# Side-chain edits in a minibinder against Brachyspira RfaJ

The starting design was a 63-residue minibinder, modelled with two helices, a short strand and several loops lying against the putative lipopolysaccharide 1,2-glucosyltransferase RfaJ from Brachyspira. The target sequence may represent just one domain of that protein.

Target sequence: MNKIMNISLISDDKFVTYIATLIVSILKNSSENDKFCFHLIEDGIKDENKNKLLMLKEIKDFEIKFYKPNYKNVEKYKKWQETFKKNGYPIWHYSVFIKLDIPFILKDLDNVLFIDADSIVLNKLNYVFNMDISNHFLICESWYCKGLKNLDPKLYKYILDIGYKNPEYNCVHGAVLLFNIKK

Starting design: GFKPKNLDFVLPRKTYDEFSEEDKQVVEDVILEVARILGDNPELFANELYEMFKGMDMIKPLN

The predicted pose of the binder on its target:
Amino acid sequence: MNKIMNISLISDDKFVTYIATLIVSILKNSSENDKFCFHLIEDGIKDENKNKLLMLKEIKDFEIKFYKPNYKNVEKYKKWQETFKKNGYPIWHYSVFIKLDIPFILKDLDNVLFIDADSIVLNKLNYVFNMDISNHFLICESWYCKGLKNLDPKLYKYILDIGYKNPEYNCVHGAVLLFNIKK
Amino acid sequence: GFKPKNLDFVLPRKTYDEFSEEDKQVVEDVILEVARILGDNPELFANELYEMFKGMDMIKPLN
Repeated sequence: MNKIMNISLISDDKFVTYIATLIVSILKNSSENDKFCFHLIEDGIKDENKNKLLMLKEIKDFEIKFYKPNYKNVEKYKKWQETFKKNGYPIWHYSVFIKLDIPFILKDLDNVLFIDADSIVLNKLNYVFNMDISNHFLICESWYCKGLKNLDPKLYKYILDIGYKNPEYNCVHGAVLLFNIKK
Repeated sequence: GFKPKNLDFVLPRKTYDEFSEEDKQVVEDVILEVARILGDNPELFANELYEMFKGMDMIKPLN
């Protein structure tokens, strides 16, 4: 199968080392015929660090594309971060919310797997991309969503108050999201 | 149309302390390759990467 695996990443300039490590782990845990395109939504990555990411093609060839975030939404997420801080919740950097924009920024792709920058992949990703998700827009890690109401009721209520209508379906804390963007 | 589905059974996560010896070898190989390609001083760069991984979550997709 010659399908390209589309993987979405989010990083600023400080996290490029994390992104490089994640990319290498994906490449080293792939089959010879697996092909990847990394879609990096970047918040101010310098050219020298973008060039460092291109050097990783020495391991195995891949495509990488760089996208600007929606800056109006970034300003909104910065306000959310301030609200979290004022209410005593864990301090989440506003960039964790940029993943909500993936379906709009990458609207021309079919299936896209988002992986958090501070992750490392220890096995092949093929099974994730072979899942039948034709009836779903998003597949995500649900442990956080199901447990949040019981583990941190204040945070659960807070997420509802800031505009998330179904926090059990939002993966604000999730490290991995599989999008079916085609619909 | 926003309908999340559970990935818990497809992408189990481990912390560094939960690594098997085989998984630790995979992490070490990854660290050494990153340091070789990107490090001006590979030994120093590899040490920095090891410190980074102390707090990371690992993703081990099922076969």

The binder's first helix laid V30, V34, I37 and L38 across a largely hydrophobic helical surface that included target V24, M55 and L56. In the binder's strand, I59 formed backbone hydrogen bonds with target I120 and L122, while nearby M56 rested on target Y18. The N-terminal loop placed L7 against target I139 and L11 against target V128 and V176.

All structures and outcomes were computed rather than measured, with changes in binding taken from how a structure predictor rated each variant's interface. Each variant was made from, and compared with, the parent sequence, meaning the best design up to that point. All edits were to the binder.

## D8S and R13I

The predicted effect of combining D8S and R13I in the N-terminal loop was negative. D8 had grazed target E141 and S142, whereas serine kept no consistent contact. R13 had formed a salt bridge with target E141, and isoleucine lay against that glutamate without being able to pair with its charge. The cost could not be assigned to either edit alone, and neither was kept.

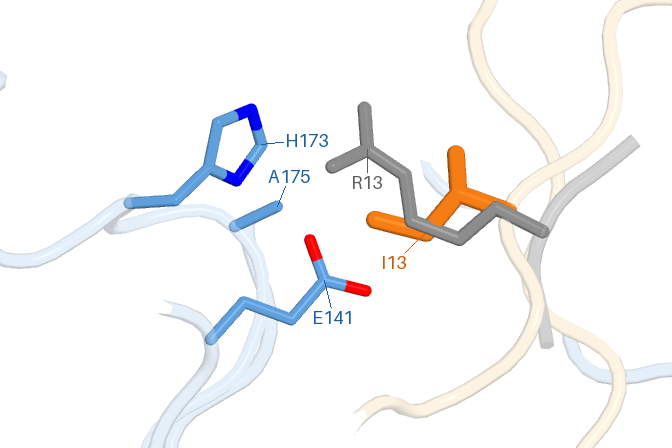
R13I beside target E141, H173 and A175, with the old side chain in gray, the new one in orange and target residues in blue. Dashes in these pictures mark polar contacts in a single prediction; the description keeps to bonds found in a majority of the models.

## L11F

L11F left the modelled interface about as good as before. Leucine at this loop position sat against target V128 and V176, and phenylalanine met the same valines. The patch appeared to accept either hydrophobic side chain, with no reward for the larger ring, so L11 stayed.

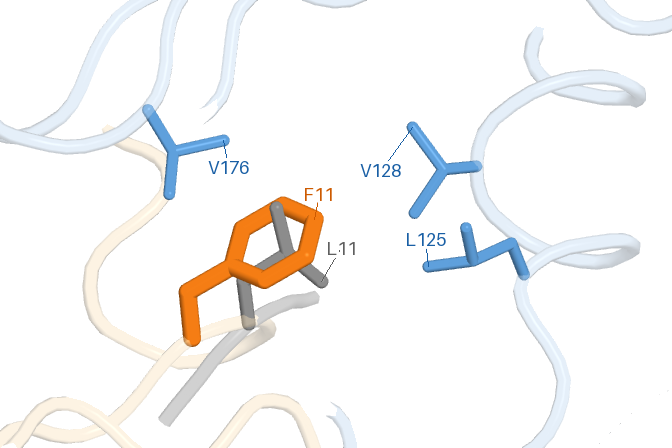
L11F with target L125, V128 and V176.

## Y50R

Y50R, in the second helix, was favored by the calculation. Neither tyrosine nor arginine made lasting contact with the target. Elsewhere, binder V34 lost its contact with target T21, and binder I37 with target L56, so the contacts did not explain the gain. Arginine may simply have suited this part of the binder's own helix better. Y50R entered the parent sequence.

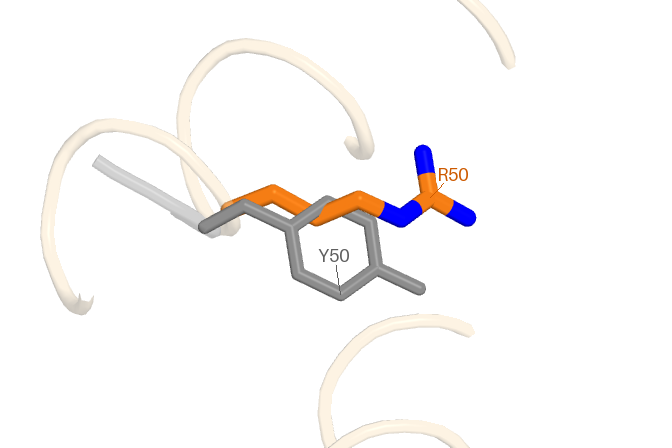
Y50R, with no target residue near enough to be shown.

## L11M and R13I

Together, the loop edits L11M and R13I were predicted to diminish binding. In this parent sequence L11 touched target E141 and V176, while the more flexible methionine reached target L125, V128 and V176. Isoleucine at position 13 gave up the salt bridge to target E141 and only brushed the surface.

Further along the loop, binder L7 gained contacts that included a backbone hydrogen bond with target C140, but binder P4 and N6 came away from target I162 and Y164. The two edits' contributions could not be separated, and both were dropped.

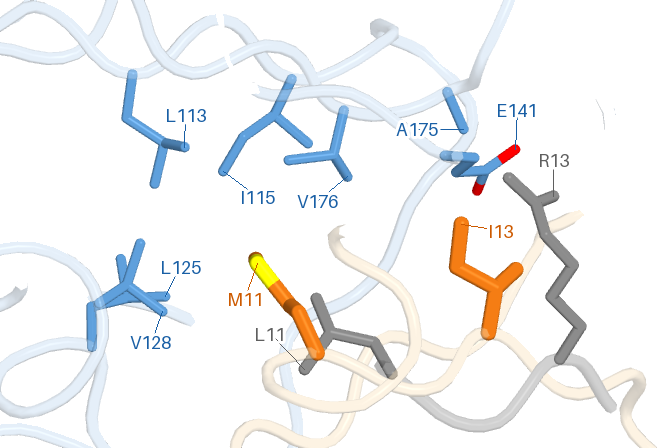
L11M and R13I near target L125, V128, E141 and V176, with the old binder overlaid on the new pose.

## D57K

The strand edit D57K made little difference to predicted binding. Aspartate had no regular partner, whereas lysine formed salt bridges with target D116 and D118, made backbone hydrogen bonds with target D118 and I120, and lay against target S119 and A175.

A positive charge suited this acidic loop chemically, and binder L7 also gained contacts. However, binder K5, N6 and F19 lost their contacts with target H136, Y164 and I120, respectively, which may have offset the gains. The parent sequence was unchanged.

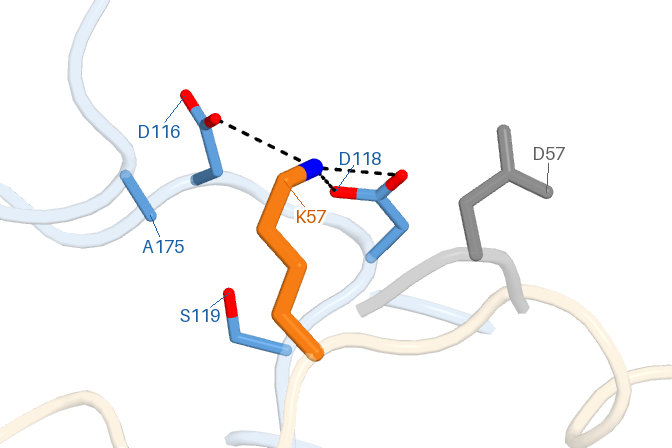
D57K with target D116, D118, S119 and A175, the old binder superimposed on the new pose.

## L38Y

With L38Y in the first helix, the modelled interface deteriorated sharply. Leucine had nestled against target K52, M55 and L56. Tyrosine exchanged target M55 for A20 and hydrogen-bonded to the backbone of target K52. Distant contacts changed too, with binder P4 leaving target I162 and binder F19 leaving target I120. The long, rigid side chain probably fitted this helical surface less well than leucine, despite its hydrogen bond. L38 was retained.

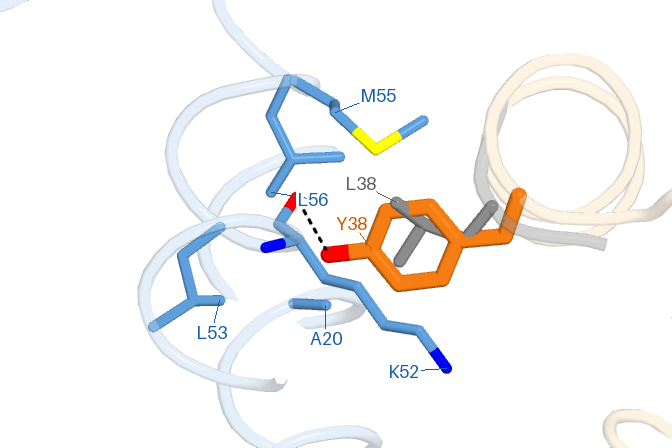
L38Y among target A20, K52, M55 and L56.

## F9M

The calculation was essentially indifferent to F9M. Phenylalanine in the N-terminal loop had rested on target I139 and C140, while methionine found no stable partner. This suggested that the ring's contacts contributed little. The edit was not carried forward.

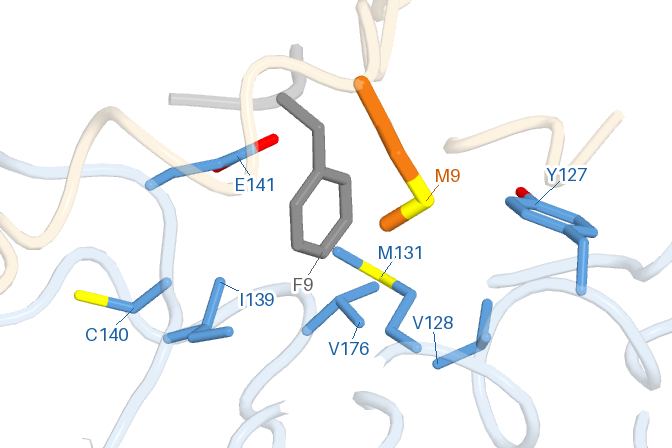
F9M and its target surroundings, including M131, I139 and C140.

## K3N and E33Y

The variant carrying K3N and E33Y was strongly disfavored by the calculation. Previously, loop residue K3 had shared a backbone hydrogen bond with target F137, and E33 in the first helix had leaned on target K28. The edited binder could not be placed reliably on the target, so there were no trustworthy new contacts to interpret and no way to tell which edit was responsible. Both were discarded.

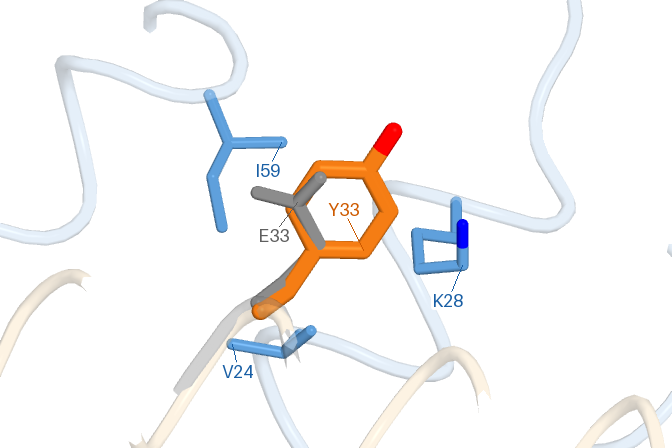
E33Y with target V24, K28 and I59.

## N6L

N6L was expected neither to help nor to hurt. Asparagine in the N-terminal loop had touched target Y164, and leucine settled instead against target C140, N170 and V172. Trading one patch for another apparently brought no net advantage, and N6 remained.

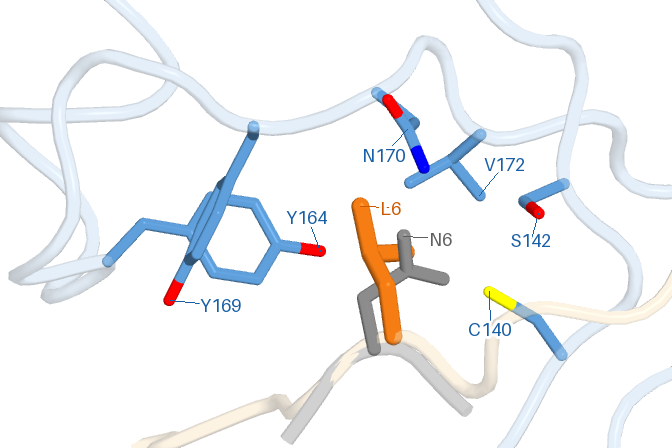
N6L near target C140, Y164, N170 and V172.

## F2L and E33W

Pairing F2L with E33W had a negative predicted effect. Near the N-terminus, F2 had covered target N135 and F137, while the smaller leucine reached only F137. In the first helix, tryptophan kept the contact that E33 had with target K28 and added target I59. Elsewhere, binder I37 regained target L56 and binder F19 lost target I120.

Replacing an acid with a bulky ring beside a lysine may have been costly, which would also fit the E33Y variant. Neither aromatic edit was tested alone, however. The parent sequence stood.

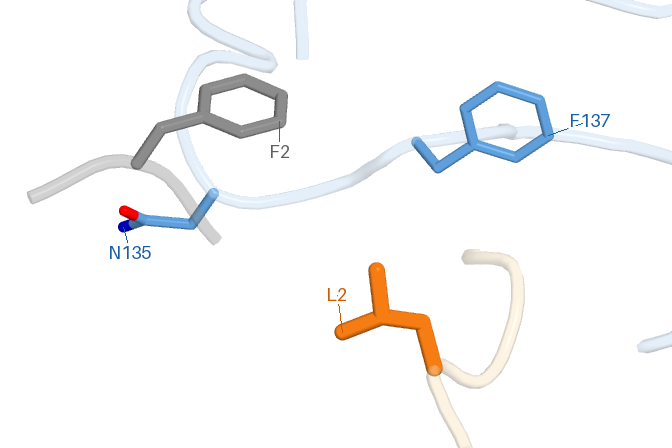
F2L beside target N135 and F137, with the old binder laid over the new pose.

## F19L

The modelled interface improved with F19L, in the loop before the first helix. Phenylalanine had contacted target I120 and L122, and leucine kept only L122. The binder also shifted on the target: its L7 gained contacts around target C140 and V176, while its P4, K5 and N6 left target I162, H136 and Y164. The benefit may have come from a smaller side chain letting the binder settle differently. F19L joined Y50R in the parent sequence.

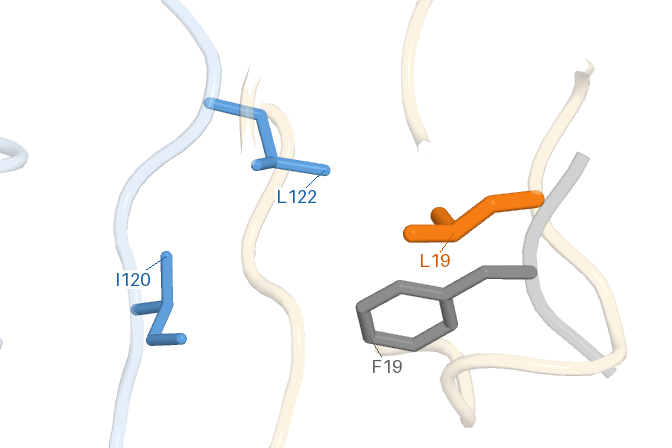
F19L with target I120 and L122.

## R13V

Predicted binding held roughly level with R13V. Arginine had paired with target E141 and rested on target A175, whereas the short valine only skimmed them. Elsewhere, binder D57 met target S119 and came close to the like-charged target D116, and binder E33 lost a salt bridge to target K28. The salt bridge from position 13 thus seemed dispensable in this background. The edit was not adopted.

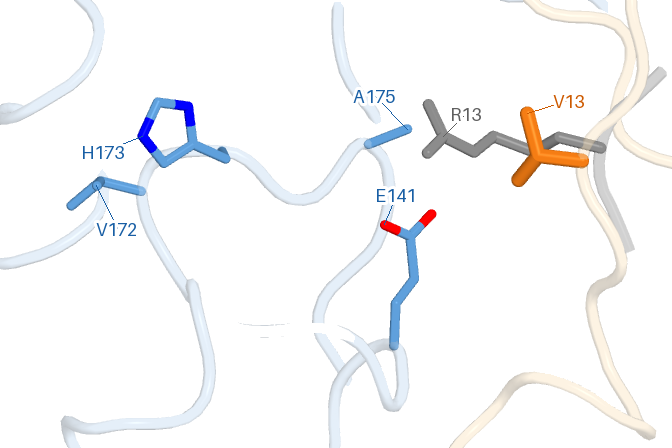
R13V near target E141, V172, H173 and A175.

## F45M

F45M, in the second helix, had no appreciable predicted effect. Phenylalanine and methionine each made only glancing contact with target T17, consistent with a position at the edge of the interface. The parent sequence kept F45.

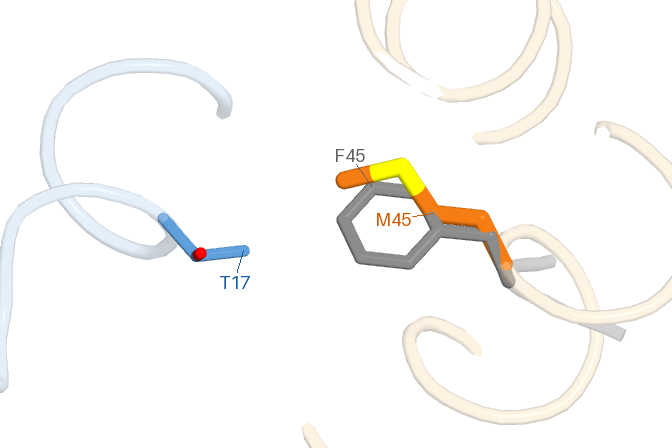
F45M beside target T17.

## R13I and D57K

R13I and D57K together were predicted to boost binding. D57 already made backbone hydrogen bonds with target D118 and I120, but held its negative charge near that of D118. Lysine preserved those bonds, formed salt bridges with target D116 and D118, and lay along target S119 and A175. Isoleucine at position 13 surrendered the salt bridge to target E141 for slight contacts, and binder E33 lost its salt bridge to target K28.

Turning repulsion into attraction was a plausible source of the gain. Still, D57K alone had been neutral before F19L, and R13I had appeared in two disfavored pairs, so the result may have depended on the combination or on the shifted pose. Both edits were carried forward.

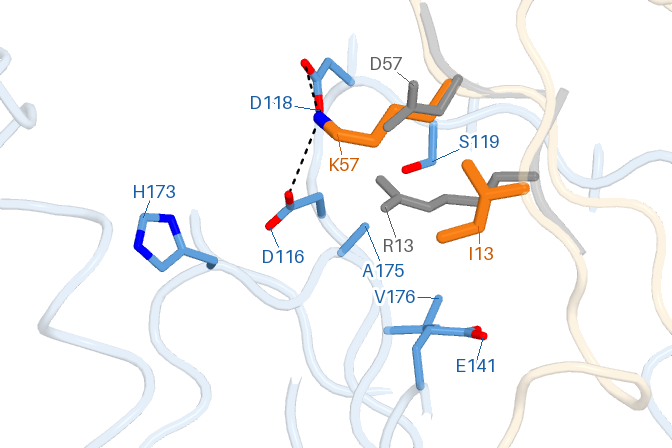
D57K and R13I with target D116, D118, S119, E141 and A175.

## K3G

K3G was neither favored nor disfavored by the calculation. In this parent sequence the loop residue K3 had no persistent contact, and glycine only just reached target H136. The lysine side chain appeared to add little, but removing it offered no advantage and K3 stayed.

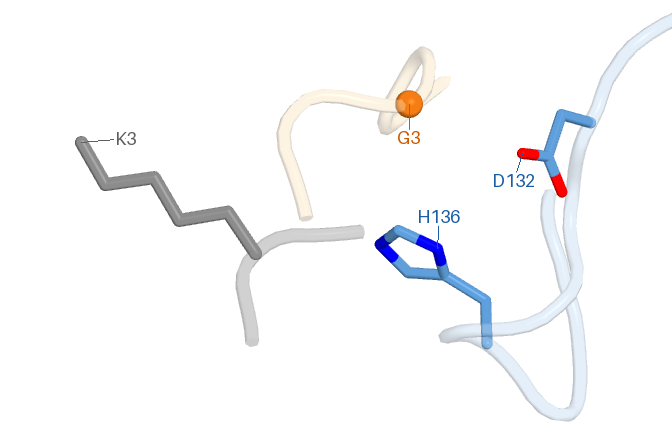
K3G near target D132 and H136, with the old binder aligned onto the new pose.

## F45I and M56H

The combination of F45I and M56H was expected to hurt binding. Isoleucine in the second helix lost the light touch of F45 on target T17. M56, just before the strand, had fitted among target Y18, T21, D118, S119 and I120, of which histidine retained only Y18 and D118. Binder L38 also lost target M55, although binder V27, I59 and N63 gained contacts.

A rigid, more polar ring probably filled the methionine's site poorly, but F45I could also have contributed. Neither edit was kept.

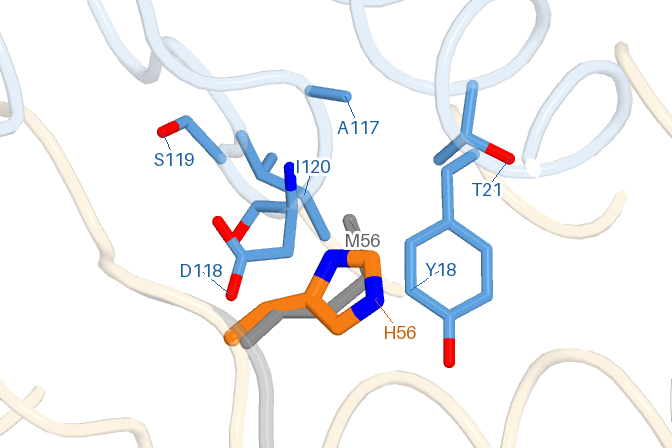
M56H among target Y18, T21, D118, S119 and I120.

## The final design and the target's preferences

The best design overall carried R13I, F19L, Y50R and D57K. The calculation favored it over the start by a wide margin, and its interface was predicted with confidence.

Final sequence: GFKPKNLDFVLPIKTYDELSEEDKQVVEDVILEVARILGDNPELFANELREMFKGMKMIKPLN

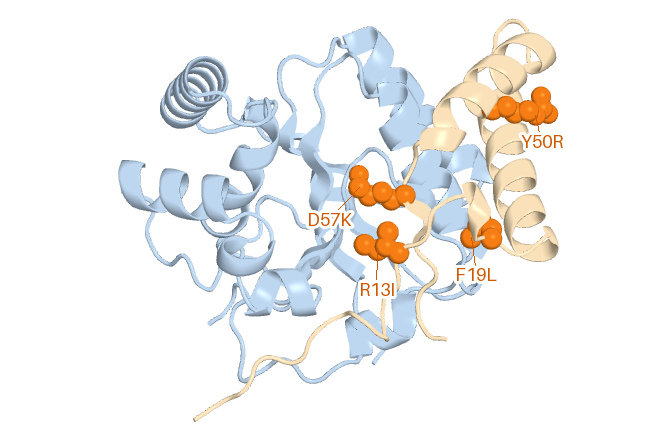
The whole final complex, with the target in pale blue, the binder in pale orange and side chains that differ from the start as orange spheres.

The predictions favored aliphatic side chains at binder V30, V34, I37 and L38 against the target's helices, flanked by binder E33 beside target K28 and binder R36 paired with target E58. They also favored a strand whose K57 and I59 made backbone hydrogen bonds with target D118, I120 and L122. Around it, the preferred design had a flexible methionine at 56, a positive charge at 57 facing target D116 and D118, and a compact leucine at 19 against target L122.

In the N-terminal loop, hydrophobic L7, V10 and L11 covered the patch around target V128, I139 and V176, while binder positions 3, 6, 9 and 13 each tolerated a single edit. Arginine was preferred to tyrosine at binder position 50, with no contact to explain it. The clearest thing to avoid was tyrosine at binder position 38. Aromatic residues at 33 and histidine at 56 were also disfavored, though only on the evidence of paired edits.